The target is a phage protein from Lactobacillaceae: MSKSEIFKKAWVLAKAGAVRFGGSSKDYFAASLKIVYAIPATFVLDVASSNHKPAWCARITGLDKRYGFKREFVNGGNGHWELADGVYNWGRGSKREYLIVSNGNAHVVYDDDVKLMFA

The starting design is a helical minibinder of 89 residues: NKKKGLSDEEIDKLFDALIKVIDAYKKIAKQLGIDEDQLNMLKGLLNEAQDQGDIGFGIYSLETYKENNADKMSKAMIKLIDELIKALQ

Modelled complex:
């Protein structure tokens, strides 16, 4: 989340505070910033997807003895997902990647790295 | 149980047939109260299993998706997933 987005959200929250509890938006802005800074950043995964071979994305939640990983498939998207912190597997057709998402950033890892993380 | 005696080509055609069923459902998804994004996810899961030539993995993925998301699915969507699993068995 950019600084501009953080400040916009904080102002929205501060205005709501003033409406609900009285006073001015300025009275709530510092507290509202602390609240918004505490919201975890997300990573936007945006990949090619088609009607013929739609993309899929899953959060890895553990190991599976037979099929490698326990997966929770991420709904929505058609190639576009907002991912909270976690470990993910996404694919399309024959393409597959594993990602670690942390604080709105992602980096590619391999299945062996993921297996070690959940061991 | 796996279907016994299927060649790699027959397994591929089985997945193709199920993918065509999903495509048909996409055309009437709104009328059935089915989320089109969920249908895209099913198609992606079947494409993945088809690429691996693995019926068991296909069943596992469908079961996992249903279990994780049943509270966000219409009855029609749950029924479709159950029929896809049955067709793979």
């Amino acid at each position: 989340m950019s600084k501009s987005e953080i400040f916009k959200k904080a102002w929205v929250l501060a205005k709501a505070g003033a409406v609900r509890f009285g006073g001015s938006s300025k009275d709530y802005f510092a507290a509202s910033l602390k609240i918004v800074y505490a919201i975890p950043a997300t990573f936007v995964l945006d990949v090619a997807s088609s009607n013929h071979k739609p993309a899929w994305c899953a959060r890895i939640t553990g190991l599976d003895k037979r099929y490698g990983f326990k997966r929770e498939f991420v709904n929505g998207g058609n190639g576009h997902w907002e991912l909270a912190d976690g470990v993910y597997n996404w694919g399309r057709g024959s393409k597959r990647e594993y990602l670690i998402v942390s604080n709105g950033n992602a980096h590619v890892v391999y299945d062996d790295d993921v297996k070690l993380m959940f061991a | 149980n796996k279907k016994k005696g299927l060649s790699d080509e027959e397994i591929d055609k089985l997945f193709d047939a199920l993918i065509k069923v999903i495509d048909a459902y996409k055309k009437i998804a709104k009328q059935l109260g089915i989320d089109e994004d969920q249908l895209n996810m099913l198609k992606g899961l079947l494409n993945e299993a088809q690429d691996q030539g693995d019926i068991g993995f296909g069943i596992y993925s469908l079961e996992t998706y249903k279990e994780n998301n049943a509270d966000k699915m219409s009855k029609a969507m749950i029924k479709l997933i159950d029929e896809l699993i049955k067709a793979l068995q």

The site combines target strands, carrying W56, R71, F73 and R96, with loops that include N51 to P54, D64, Y67, N75 and S94. The binder meets it mainly through helices 2 and 3. All structures and binding changes here are computed, not measured. Each mutant is compared with the baseline, the best design up to that point.

## Mutant 1: Y60L

Binder Y60, on helix 3, hydrogen-bonds to target D64 and lies against both D64 and Y67. With Y60L, the binder is predicted to hold the target far more loosely. No reliable docking emerges, probably because leucine has neither the hydroxyl for the aspartate nor a flat ring for the tyrosine.

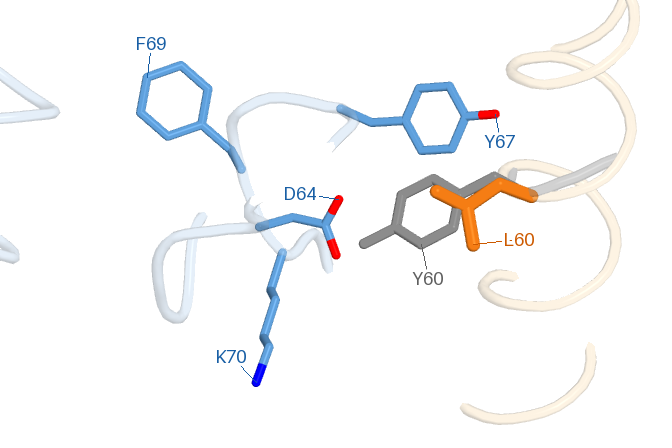
Y60L laid onto the earlier pose near target D64 and Y67, with the old side chain gray, the new one orange and target residues blue. Throughout, dashed lines are the polar contacts of just the one model drawn; the text counts only contacts that most of the models share.

## Mutant 2: T64M

Binder T64, a turn further along, rests against target F73. T64M is expected to weaken binding. Methionine still reaches F73, but binder M41 loses touch with that ring, while binder D51 gains a salt bridge to target K53. The longer side chain may disturb the fit around F73.

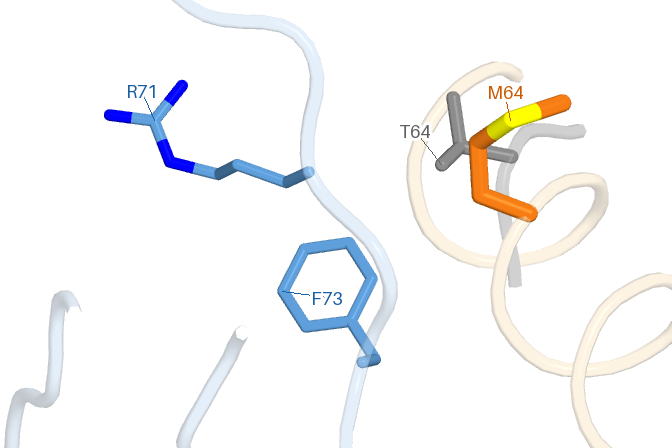
T64M with target R71 and F73.

## Mutant 3: F57D

Binder F57, early in helix 3, sits against target Y67. Predicted binding strength for F57D is far below the baseline's. The complex has no dependable arrangement, which suggests that a short, charged group cannot stand in for the nonpolar ring.

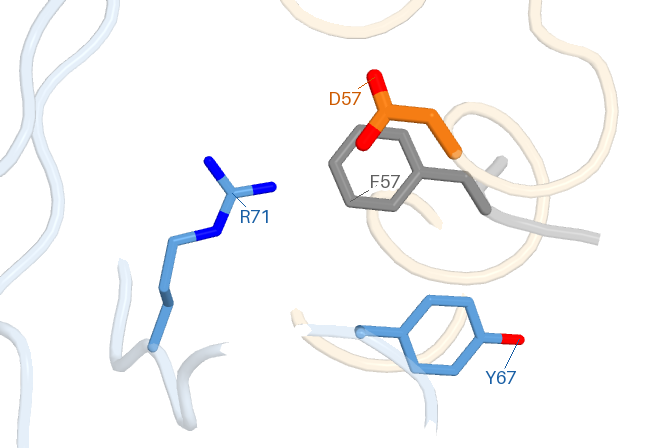
F57D with target Y67 and R71.

## Mutant 4: E48F and N69K

Binder E48, on helix 2, touches target W56 and forms salt bridges with R71 and R96. Binder N69, on helix 3, hydrogen-bonds to target N75. With both replacements, modelled affinity decreases.

F48 contacts target W56 and R96, and K69 touches target N75 and hydrogen-bonds to the F73 backbone. Losing the salt bridges is a plausible cost, but neither replacement is tested alone.

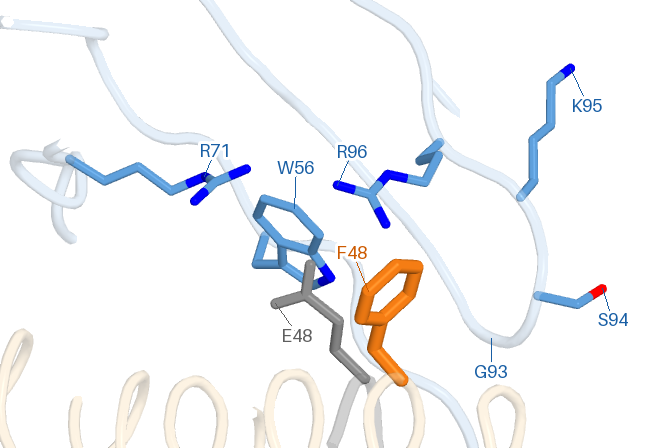
E48F with target W56, R71 and R96.

## Mutant 5: G56K and F57Y

Binder G56 hydrogen-bonds through its backbone to target Y67, the residue that binder F57 leans on. With G56K and F57Y, the predicted grip on the target loosens. Y57 keeps the ring contact and adds a hydrogen bond to target R71, but K56 brings positive charge close to target R66. Repulsion may outweigh the new bond, though the two effects cannot be separated.

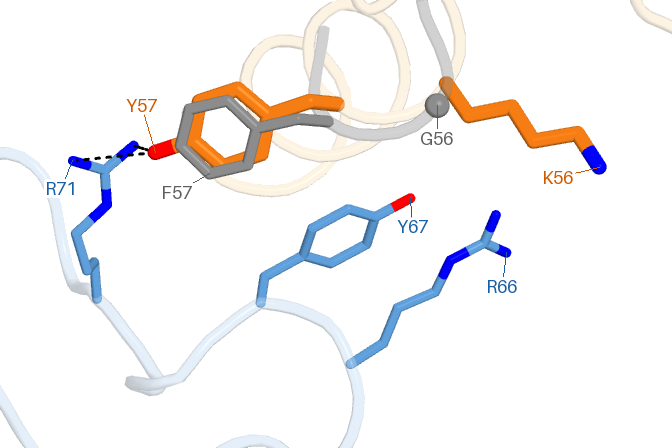
G56K and F57Y with target R66, Y67 and R71.

## Mutant 6: F57M

Here binder F57 alone is replaced at its contact with target Y67. F57M is expected to reduce binding. Methionine preserves the contact, so a flexible nonpolar chain seems a partial substitute for the ring, and a better one than aspartate.

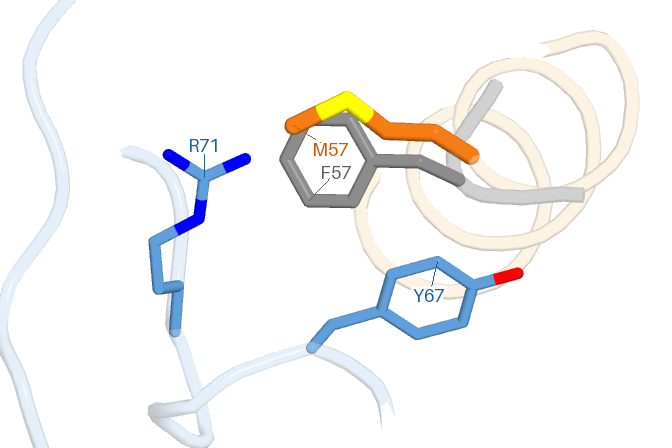
F57M with target Y67 and R71.

## Mutant 7: K43Y

Binder K43, on helix 2, lies along target H52 and P54 and hydrogen-bonds to the N51 backbone. Computed binding strength for K43Y is much lower than the baseline's, and the binder's placement becomes uncertain. A rigid ring presumably cannot follow this loop as lysine's slender chain does.

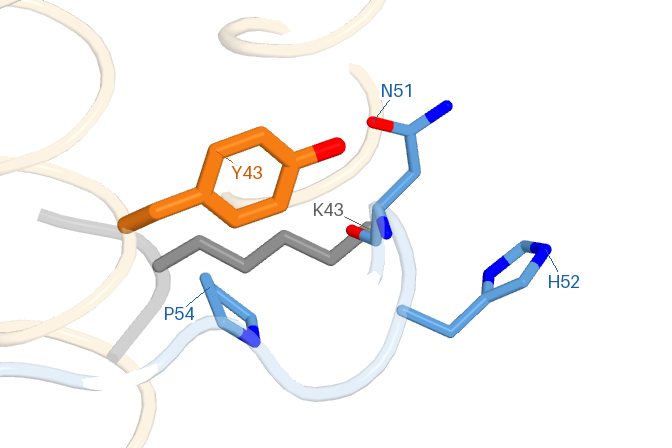
K43Y with target N51, H52 and P54.

## Mutant 8: N47H

Binder N47, a turn beyond K43, hydrogen-bonds to the backbone of target H52. The N47H mutant's predicted affinity increases. Histidine keeps that bond and also rests against target K53, although binder M41 loses its contact with target F73. The gain probably comes from adding surface while retaining the polar interaction. N47H enters the baseline.

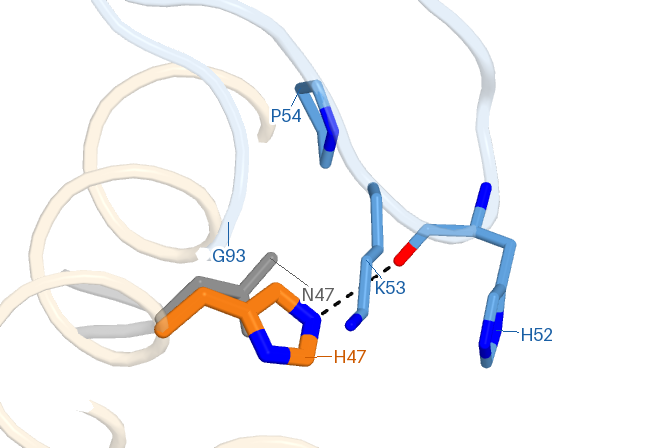
N47H with target H52, K53 and P54.

## Mutant 9: G44F

Binder G44, on helix 2, only grazes target P54 and W56. G44F is predicted to bind far more loosely, with no trustworthy docking. The helix probably passes too close to the target here to admit a large side chain.

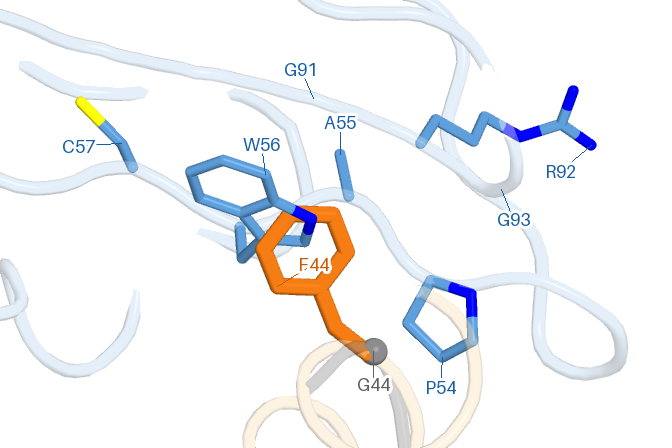
G44F laid onto the earlier pose near target P54 and W56.

## Mutant 10: A87L

Binder A87, on helix 4, has no consistent contact with the target. A87L is expected to weaken binding. Leucine makes none either, so the contacts leave this result unexplained.

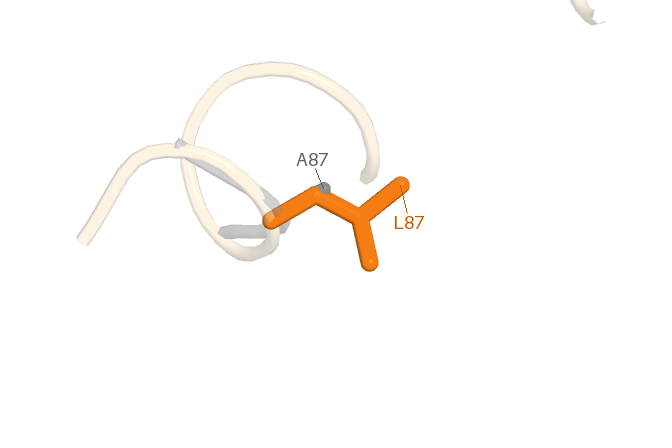
A87L, with no target residue near enough to draw.

## Mutant 11: I19F and Q52E

Binder I19, on helix 1, makes no lasting target contact, while binder Q52, on helix 2, just brushes target R96. Predicted binding strength for I19F with Q52E is about level with the baseline's.

E52 forms a salt bridge with target R96, and F19 stays off the interface. Elsewhere contacts are traded: binder M41 regains target F73, for instance, while binder L45 loses target W56. Gains and losses may cancel, and the pair is not kept.

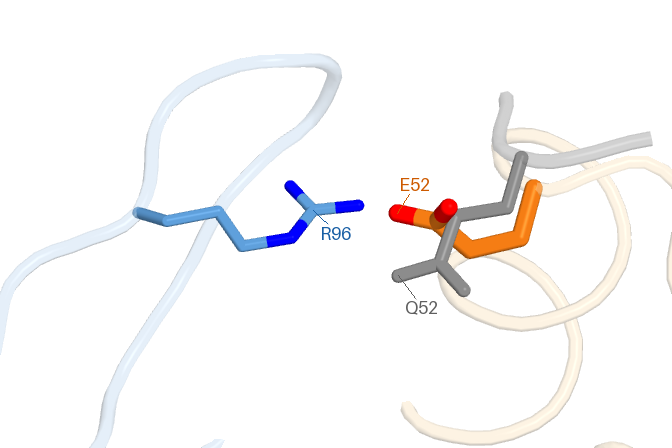
Q52E with target R96.

## Mutant 12: Y60D

This replacement returns to binder Y60, the partner of target D64 and Y67. Modelled affinity for Y60D drops sharply, and no convincing complex forms. Aspartate would bring like charge toward D64, but since leucine also fares badly, the missing ring and hydroxyl are the likelier common cause.

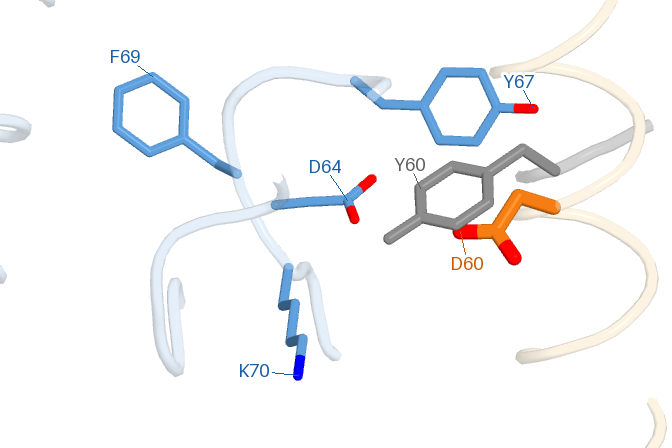
Y60D with target D64 and Y67.

## Mutant 13: D51S

Binder D51, on helix 2, touches target S94. With D51S, the binder is predicted to attach more loosely. Serine retains the contact, and binder K26 gains a hydrogen bond to target N51, so the contacts do not account for the decline. Losing negative charge near target R96 is one possibility.

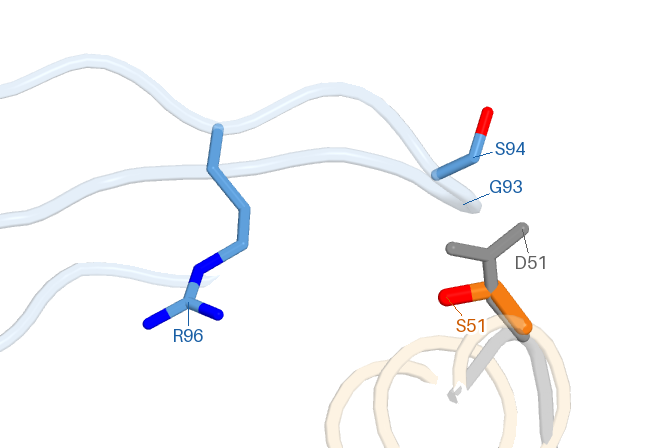
D51S with target G93, S94 and R96.

## Mutant 14: F57A

This replacement trims binder F57, which lies against target Y67, to a methyl group. F57A is expected to weaken binding severely, and the docking is unresolved. Since alanine and aspartate both cost more than methionine, the position seems to need nonpolar bulk that can reach Y67.

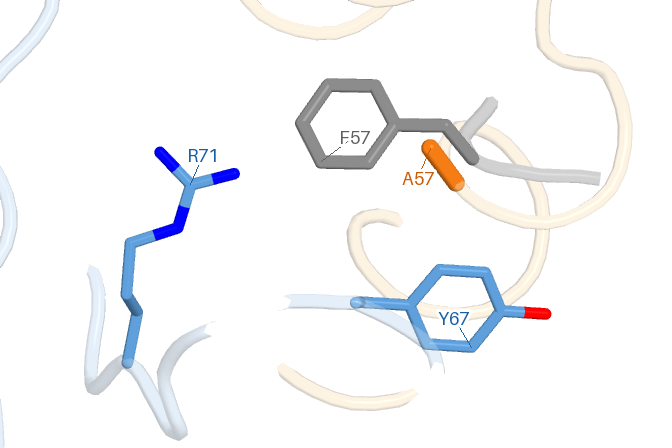
F57A with target Y67 and R71.

## Mutant 15: Q52E

Binder Q52, in glancing contact with target R96, is now replaced by itself. Computed binding strength for Q52E is higher than the baseline's. Glutamate has much the same shape as glutamine but forms a salt bridge with R96, the likely source of the gain. In hindsight, I19F appears to offset this benefit in mutant 11. Q52E joins N47H in the baseline.

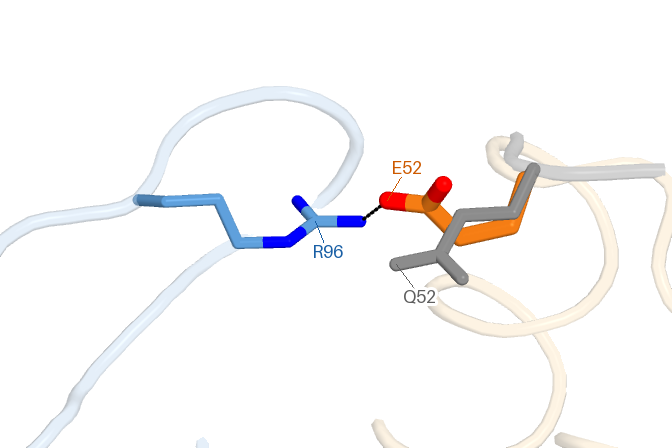
Q52E with target R96.

## Mutant 16: G58A

Binder G58, on helix 3, has no persistent target contact. The G58A mutant's predicted affinity falls steeply. Alanine does not engage the target either, but contacts shift along helix 2: binder N40, K43 and L45 lose target P54, H52 and W56 respectively, while others form. The methyl may disturb how the binder's helices fit together, though similar shifts in mutant 11 come with no net loss.

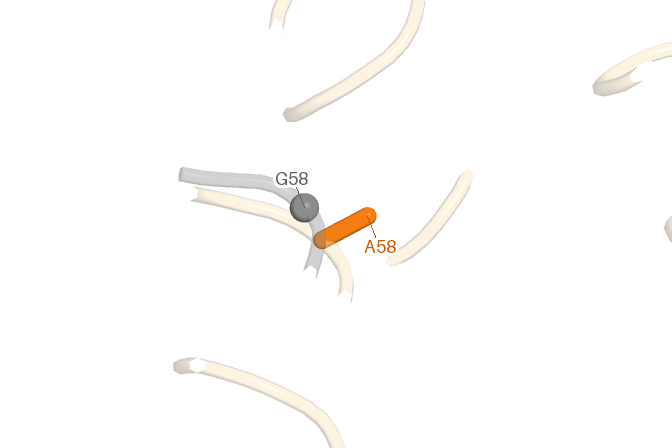
G58A, with no target residue within drawing range.

## Mutant 17: Q31E and S61T

Binder Q31, on helix 1, makes no regular target contact, and binder S61, on helix 3, hydrogen-bonds to target R71. With Q31E and S61T, the binder is predicted to hold the target more tightly.

T61 exchanges the hydrogen bond for contact with target F73, while E31 remains off the interface. Threonine's extra methyl may fill space beside the ring, but a contribution from E31 cannot be excluded. Both are carried forward.

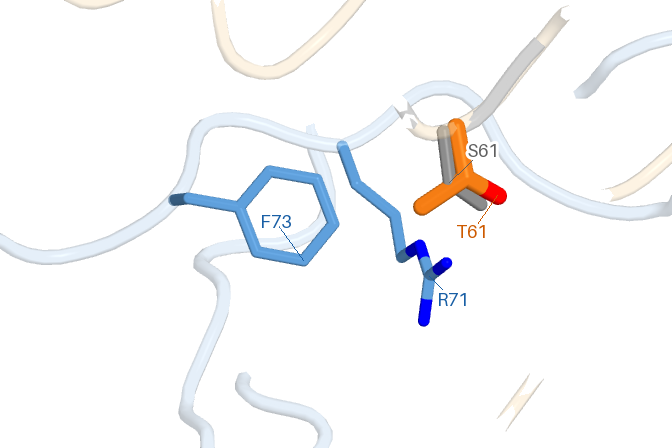
S61T with target R71 and F73.

## Mutant 18: K43Q and L45W

Binder K43 runs along the target loop at N51, H52 and P54, and binder L45, also on helix 2, nestles against target W56 and F73. Together, K43Q and L45W are expected to weaken binding greatly, leaving no credible placement. Glutamine may fall short of the loop contacts, or tryptophan may crowd the target's rings. Either could be responsible.

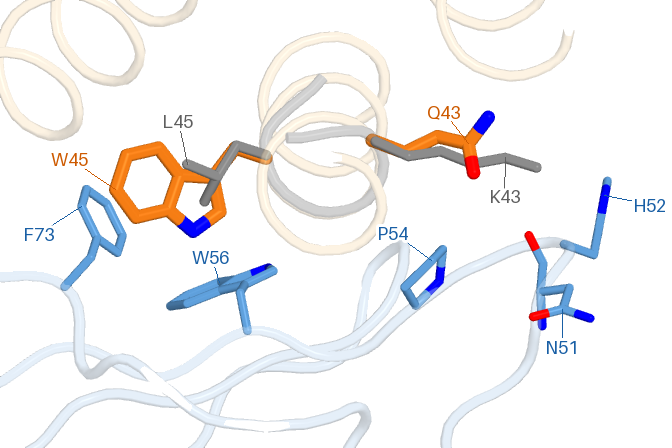
K43Q and L45W laid onto the earlier pose near target N51, H52, P54, W56 and F73.

## The resulting design

The best design is mutant 17, carrying Q31E, N47H, Q52E and S61T: NKKKGLSDEEIDKLFDALIKVIDAYKKIAKELGIDEDQLNMLKGLLHEAQDEGDIGFGIYTLETYKENNADKMSKAMIKLIDELIKALQ

Its interface is modelled with confidence, and it is predicted to bind far better than the starting design.

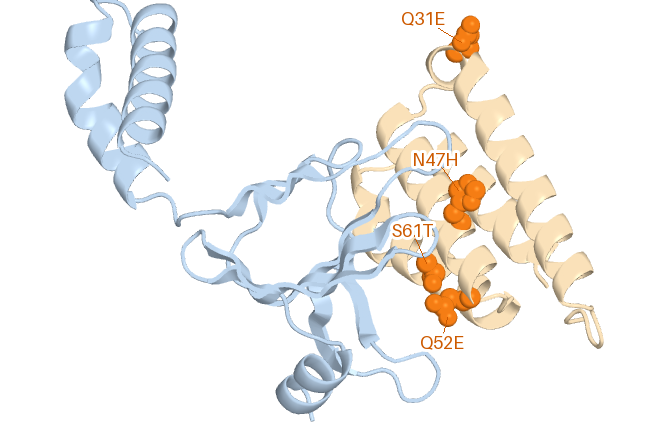
The final complex, with the target pale blue, the binder pale orange and the side chains that differ from the start as orange spheres.

## What this target wants

On helix 3, the predictions favor aromatic residues facing target Y67: phenylalanine at binder position 57, and tyrosine at 60, which also bonds to target D64. Target F73 is covered by binder L45, T61, T64 and Y65, with threonine preferred to methionine at 64.

On helix 2, they favor lysine at 43 and histidine at 47, which hydrogen-bond to the backbone of the target's N51 to P54 loop while lying against it. They also favor acidic residues opposite the target's arginines: in the final model, binder E48 pairs with R71, and binder D51 and E52 with R96. The evidence is clearest at 52, whereas 48 changes only alongside another replacement.

The predictions argue against shrinking binder residues 57 or 60, putting a bulky ring at 43 or 44, and possibly placing positive charge near target R66. Even away from the interface, they favor keeping the binder's small G58 and A87.